# Reworking a minibinder against an MmcQ/YjbR family protein

The target was an MmcQ/YjbR family DNA-binding protein from Actinomycetes.

Target sequence: MTGWGEQDRRAAEERLRTIVADLPGTSAEESHGHVGFFVRGKRFAWLLVNHHDDGRLAVWVKAPPGEQEALVSSAPEHYFVPPYLGTRGWLGVRLDGEPDWGEITGLLDQGWRLNAGSRLRAELDS

Starting binder: SYANLSPAQRRRKFIYFRDLYYEMMRNEGEAGEDDEEAAAAGSVELLSEAQVMRMFEEHLRRLAQ

Predicted starting complex, target first:
Amino acid sequence: MTGWGEQDRRAAEERLRTIVADLPGTSAEESHGHVGFFVRGKRFAWLLVNHHDDGRLAVWVKAPPGEQEALVSSAPEHYFVPPYLGTRGWLGVRLDGEPDWGEITGLLDQGWRLNAGSRLRAELDS
Amino acid sequence: SYANLSPAQRRRKFIYFRDLYYEMMRNEGEAGEDDEEAAAAGSVELLSEAQVMRMFEEHLRRLAQ
Repeated sequence: MTGWGEQDRRAAEERLRTIVADLPGTSAEESHGHVGFFVRGKRFAWLLVNHHDDGRLAVWVKAPPGEQEALVSSAPEHYFVPPYLGTRGWLGVRLDGEPDWGEITGLLDQGWRLNAGSRLRAELDS
Repeated sequence: SYANLSPAQRRRKFIYFRDLYYEMMRNEGEAGEDDEEAAAAGSVELLSEAQVMRMFEEHLRRLAQ
């Protein structure tokens, strides 16, 4: 695969922002060309663009215990252990190539639920 | 390529890696079920700069594969 370019980065960012905007109580912050996604002041996802020349366009997502290991082992072409947060169970999800945005939407919802608290989860579920 | 970095280039990449680590961890931790639990939740324990350097070196090794 030849990789991805600035148009792919912008499209992925726009898609992530759209998905996250539908989740109650969220905000986004751009820093160093990366975009963090937060709920109640806690990060649950982070768009990482060629982080340390890794060649990836990816989103790192907070994940429940066990899911990182399961997904990375079953589909290593799509999932990886991210730096910094890998030891805390976060999941790296590749956005370069042909990502499954349905799965990514589900992973973002899952990450959001870990930080949202009962009030905001009830708001979405109502 | 990161494999051919000068010492100065490697130092700049480490500083960038370290700064992102601290930025990421500033907002990582237990969120709790409501605002009172969130306020009571502790922040995550940060790695020392030496520990971050070792993490950076391991990250570079993984990328070389």

However believable they look, the structures and binding effects here were all computed, not measured.

## The end of helix 1 and the acidic loop

The first mutant combined N27G and A31E, and ranked worse than the starting design. Binder N27, late in helix 1, had rested against target F38 and hydrogen-bonded to the backbone of G41 and R43, while binder A31, in the following loop, met target R40 and N115. The mutant could not be placed reliably. Glycine may have frayed the helix end, or glutamate crowded the loop. The starting sequence remained the working design.

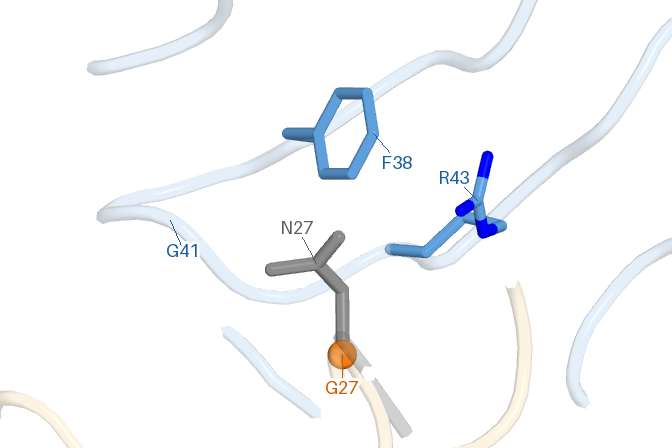
N27G beside target F38, G41 and R43, with the old side chain in gray, the new in orange and target residues in blue. Here and below, any dashes link polar atoms that lie close in one sampled model; only those that persist from model to model count as bonds in the text.

With M24V and A41Y, predicted binding was far stronger. In helix 1, V24 kept methionine's contacts with target W46, Y84 and L85, and exchanged W60 for R43. In helix 2, where alanine had made no lasting contact, Y41 reached target K62 and P65 and hydrogen-bonded to the A63 backbone. Binder E23 also gained a salt bridge to target R43. A compact valine may have seated the helix better, though the pair did not separate its effect from tyrosine's. Both substitutions entered the working design.

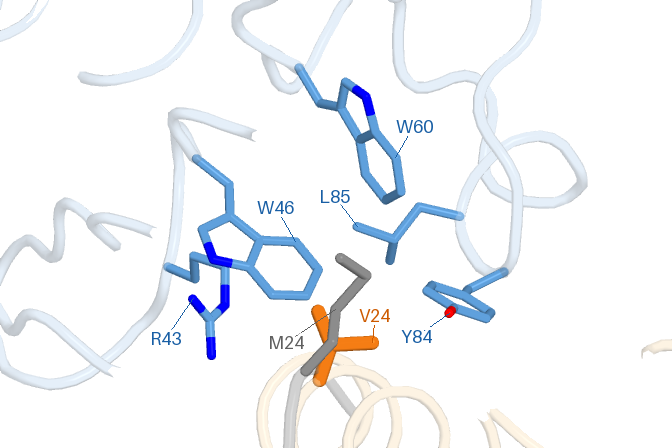
M24V among target R43, W46, W60, Y84 and L85.

E33P with E36D gave a far poorer predicted binder. Binder E33 in the loop had paired with target R40, and E36 in helix 2 with target R121. No dependable pose emerged, but proline removes a charge and restricts the backbone, while aspartate shortens the acid's reach.

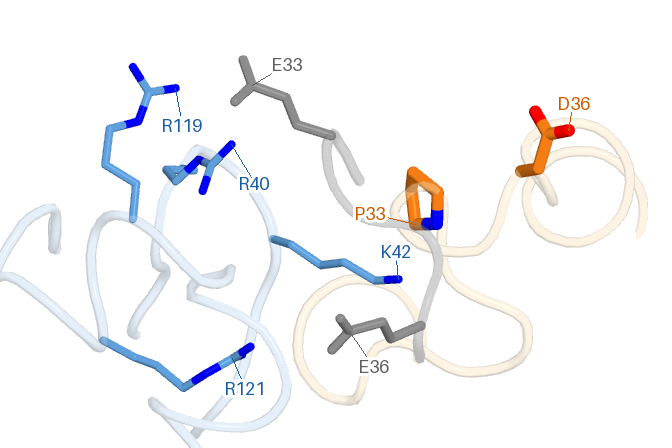
E33P and E36D laid onto the earlier pose, near target R40, K42, R119 and R121.

Y2K and E28Q together decreased predicted affinity sharply, leaving the binding mode uncertain. Near the binder's N-terminus, Y2 had touched target H52 and D53. Loop residue E28 had lain against target L85, salt-bridged R88 and hydrogen-bonded to W90. Glutamine has a similar shape but lacks the charge for that bridge, which is one possible cause.

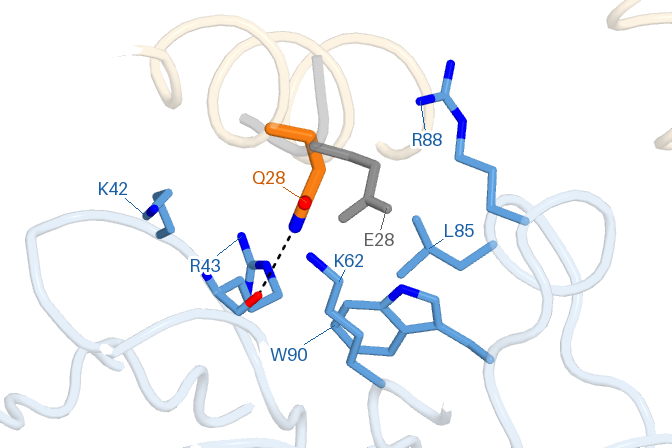
E28Q with target K42, R43, K62, L85, R88 and W90.

The mutant carrying Y16F and E28M ranked far worse and had no trustworthy placement. Y16, in binder helix 1, had hydrogen-bonded to target H34 through a hydroxyl that phenylalanine lacks. Methionine at binder position 28 could offer packing, but no charge to answer target R88. Hydrophobic bulk apparently could not replace at least one of these polar groups.

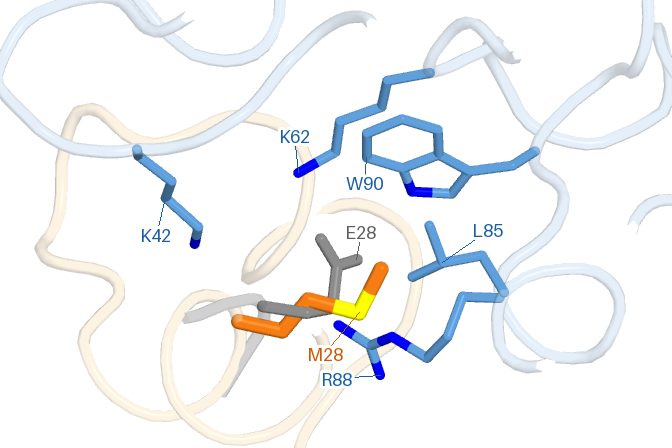
E28M overlaid on the earlier pose, beside target K42, K62, L85, R88 and W90.

## The central face of helix 1

V24W plus H59A was expected to be a much weaker binder. Binder V24 had nestled among target R43, W46, Y84 and L85, while H59 in helix 3 leaned on target H52. The new complex was too uncertain to read. Tryptophan may have overfilled valine's space, and alanine may have withdrawn support from helix 3.

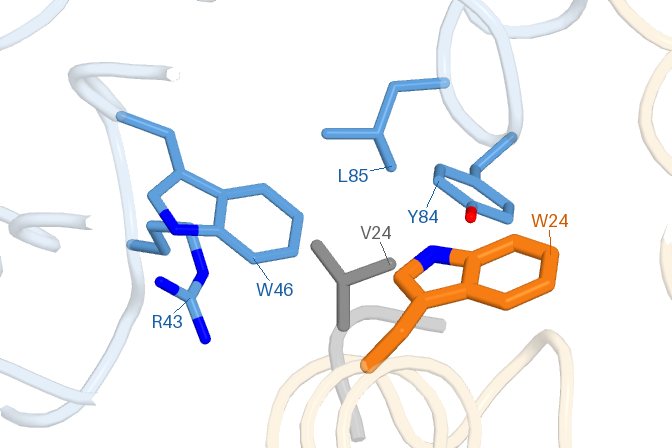
V24W amid target R43, W46, Y84 and L85.

After F17H and Y21S, predicted binding was far weaker. Both original helix 1 rings had packed against target Y84, with F17 also touching target H52. Smaller, more polar side chains would probably cover that aromatic surface poorly, although there was no reliable structure to confirm this.

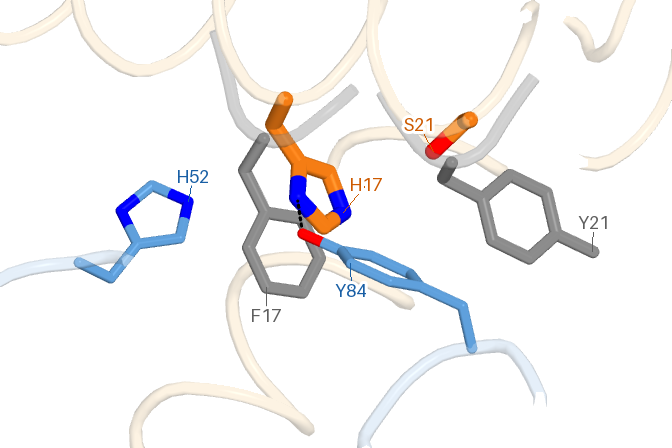
F17H and Y21S next to target H52 and Y84.

Pairing L20N with N27Y greatly decreased predicted affinity and left the pose unresolved. Binder L20 had sat against target W46 and Y84, where an asparagine might shed water without finding hydrogen-bond partners. Tyrosine was also unlikely to reproduce the bonds from binder N27 to the target backbone at G41 and R43.

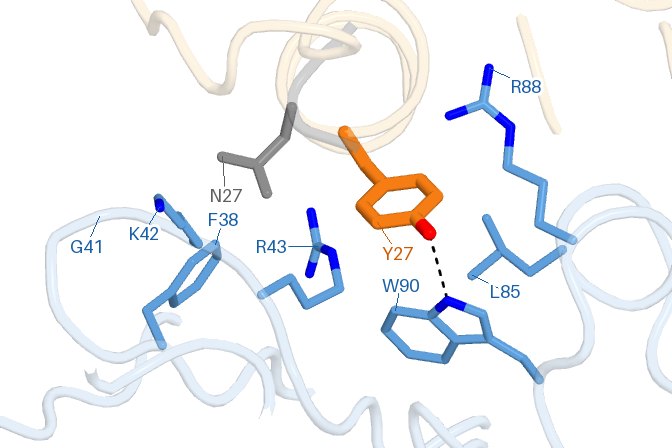
N27Y with target F38, G41, K42, R43, L85, R88 and W90.

E23Q and G42E made a much poorer predicted binder, with no clear docking arrangement. Neutralizing binder E23 ruled out its salt bridge to target R43. Binder G42, in the loop after helix 2, had bonded to target R88 through its backbone, perhaps in a conformation less available to glutamate.

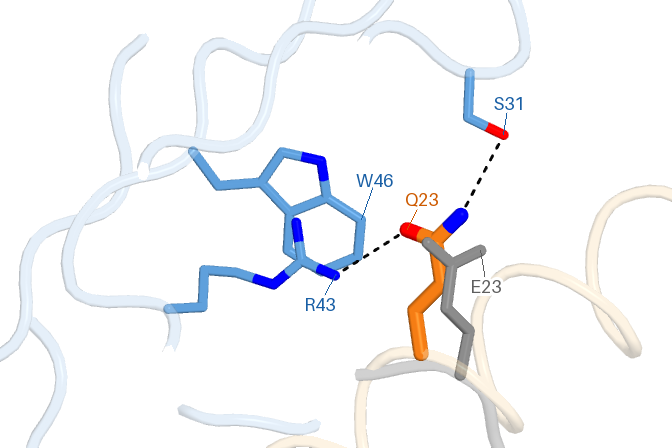
E23Q near target S31, R43 and W46.

## Helices 2 and 3 and the target's H52 loop

Y41A with F56H ranked far better. Restoring alanine gave up the helix 2 contacts around target K62 and P65. In helix 3, F56 had only grazed target H52, whereas H56 packed against it and formed a hydrogen bond. Binder K13 and F17 gained backbone hydrogen bonds with target H52 and Y84, respectively, while binder Y2 let go of the target.

Histidine's ring nitrogens plausibly suited this polar loop, although removing tyrosine could also have helped. Both substitutions joined V24 in the working design, so Y41's contacts had proved dispensable in this setting.

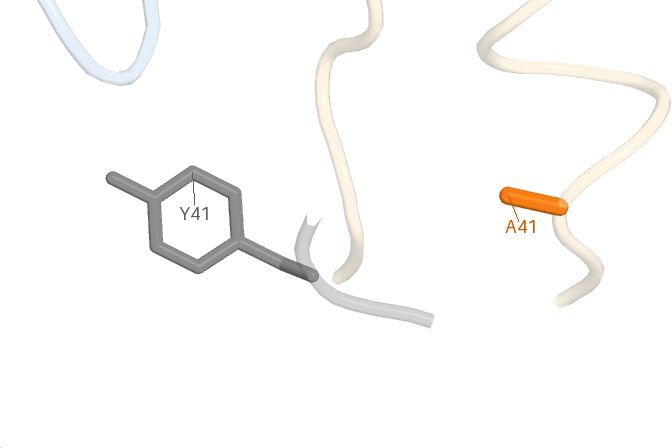
Y41A, with the old binder laid onto the new pose and no target residue close enough to draw.

When Y16H and H56E were combined, predicted affinity decreased steeply and the pose became doubtful. At binder position 16, histidine may have been too short to copy tyrosine's bond to target H34. At 56, glutamate removed the ring that met target H52 and put a negative charge near the target's acidic D53 and D54.

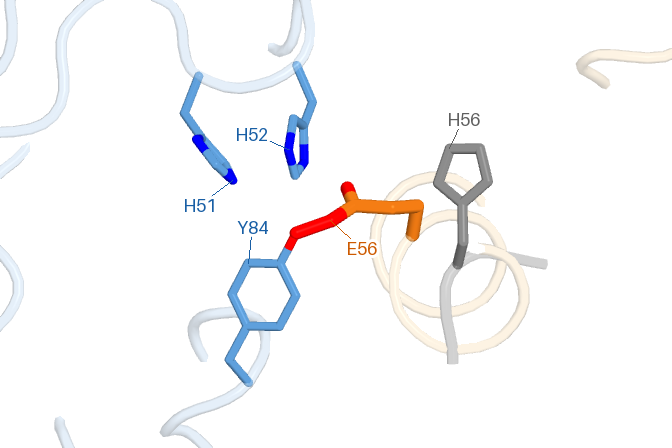
H56E beside target H51, H52 and Y84.

## Helix 1 and its loop along the target's aromatic and basic patches

For V24Y with G29Q, predicted binding was much weaker. Binder Y24 still touched target W46 and L85 and added a hydrogen bond to R88, but lost R43 and Y84. Meanwhile, binder E28 lost its packing and salt bridge with target R88. In the loop, Q29 found no steady partner where glycine had brushed the surface. The new hydrogen bond may have come at the expense of more useful interactions.

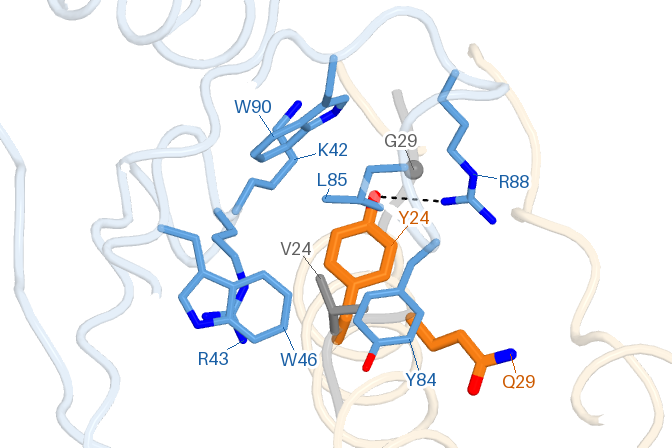
V24Y and G29Q with target K42, R43, W46, Y84, L85, R88 and W90.

The F17G and A31T mutant ranked far worse, and its position on the target was unclear. Glycine deleted a binder ring that spanned target H51, H52, P83 and Y84, and probably destabilized helix 1. Threonine added a branch where binder A31 had fitted against target K42 and N115.

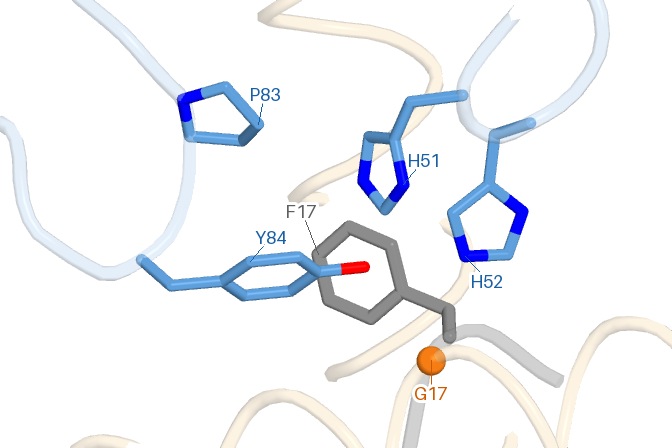
F17G opposite target H51, H52, P83 and Y84.

K13F together with V24M was expected to be a far weaker binder. K13, in helix 1, had lain along target H52 and salt-bridged D53, a pairing phenylalanine cannot make. Methionine restored the longer starting side chain at binder position 24. With no credible pose and both changes made at once, neither could be singled out.

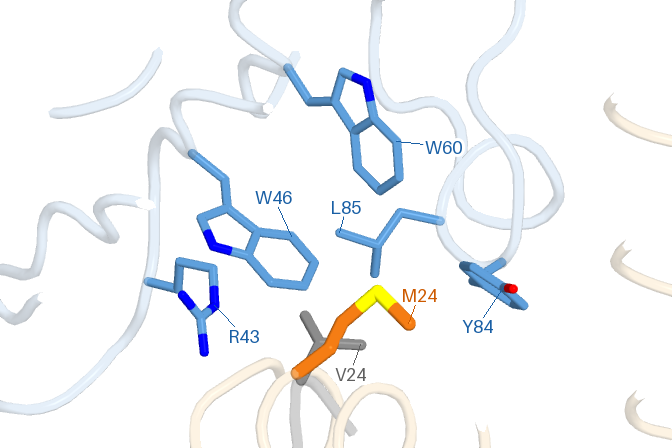
V24M among target R43, W46, W60, Y84 and L85.

L20W and N27K brought a large decrease in predicted affinity. Binder L20 had fitted against target H32, W46 and Y84, perhaps leaving too little room for tryptophan. Binder N27 had a backbone hydrogen bond with target K42, in a basic stretch that might repel lysine. No reliable model was available to test either explanation.

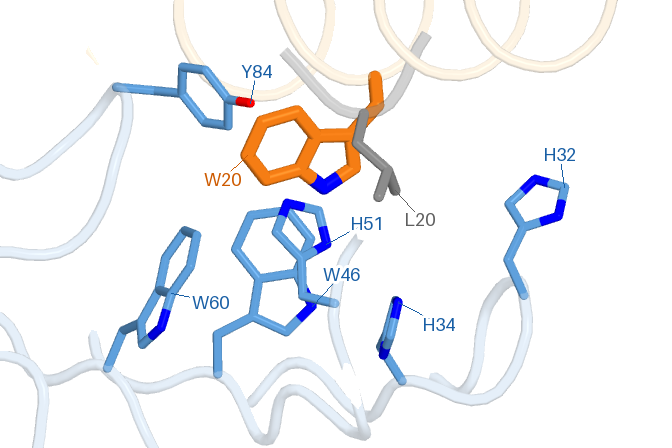
L20W with target H32, H34, W46, H51, W60 and Y84.

N27D plus D34E was a far poorer predicted binder. Binder D27 formed a salt bridge with target R43 but lost the backbone bond with K42. Binder positions 31 and 34 lost their backbone bonds with target R40, while E28 stopped packing against target R88 and E30 lost its salt bridge there. The new charge pair seemingly could not compensate for a loosened loop.

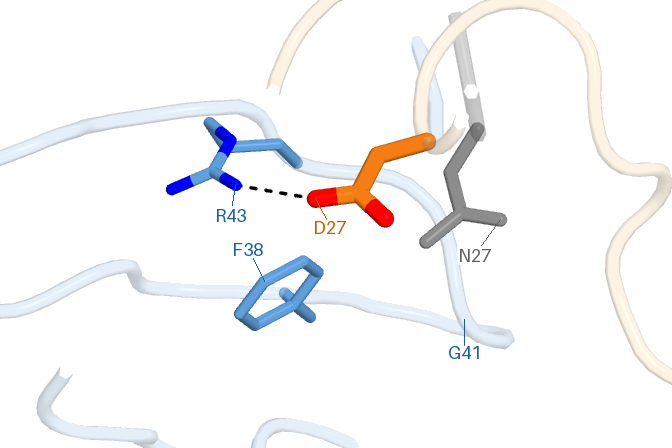
N27D near target F38, G41 and R43.

With F17R and E30N, predicted binding was far weaker and no convincing complex formed. Arginine put a flexible, charged group where the binder's ring had covered target P83 and Y84. Asparagine removed the charge that paired binder E30 with target R88. Either could have contributed.

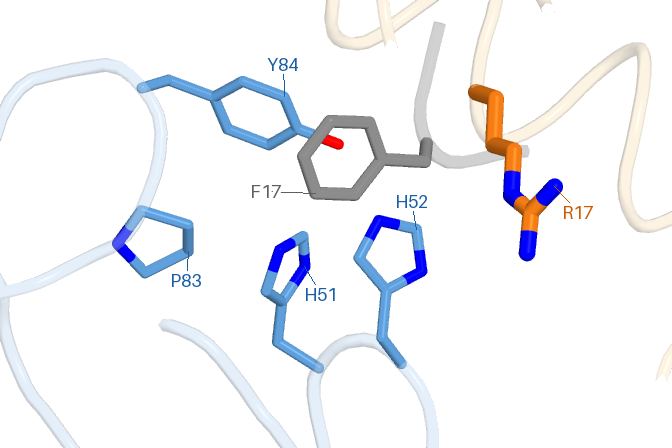
F17R facing target H51, H52, P83 and Y84.

Combining V24I with H56F ranked far worse. Binder I24 retained target W46, Y84 and L85 but lost R43, and F56 made no lasting contact with target H52. The backbone hydrogen bonds of binder K13 and F17 disappeared, as did the salt bridge from binder E30. This fitted a role for H56 in seating the binder, though isoleucine's extra bulk may also have mattered.

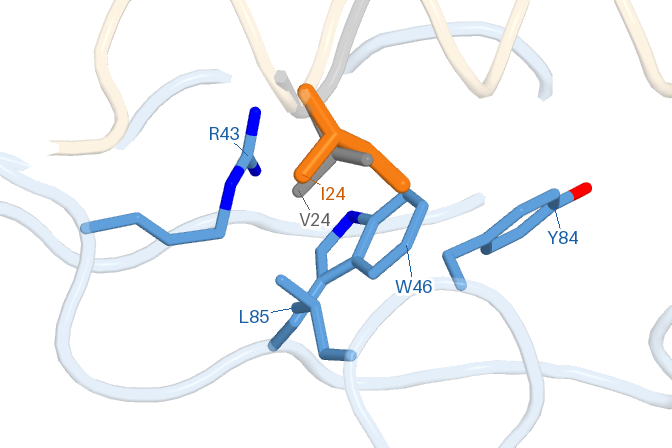
V24I amid target R43, W46, Y84 and L85.

## The whole interface

The best design carried M24V and F56H, and ranked far better than the start, with a confidently predicted interface.

Final binder: SYANLSPAQRRRKFIYFRDLYYEVMRNEGEAGEDDEEAAAAGSVELLSEAQVMRMHEEHLRRLAQ

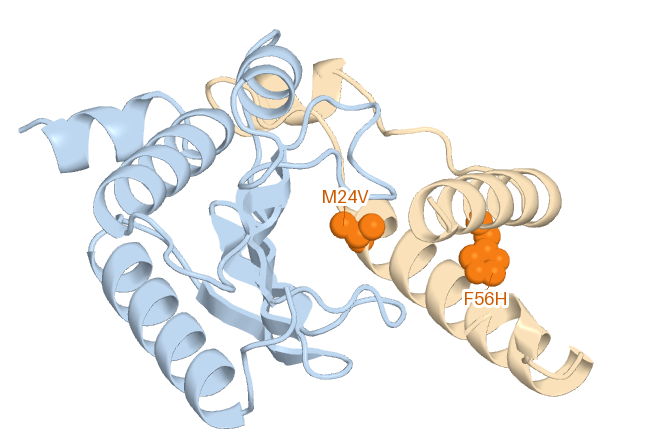
The final complex, with the target in pale blue, the binder in pale orange and the M24V and F56H side chains as orange spheres.

The predictions favored a hydrophobic face on binder helix 1 over target W46, P83, Y84 and L85: aromatic rings at 17 and 21, leucine at 20 and a compact valine at 24. Beside it they favored specific polar partners, with binder K13 meeting target D53, Y16 meeting target H34 and H56 meeting target H52. In and just after the binder's loop, acidic E28, E30, E33 and D35 matched target R88, R121 and R40, supported by backbone hydrogen bonds.

Because substitutions came in pairs, each single-position preference remains an inference. Overall, the predictions argued against enlarging binder residues 20 or 24, replacing the phenyl ring at 17 or the asparagine at 27, neutralizing the loop's acids, and gaining a new polar contact at the cost of the loop's hold on target R40 and R88.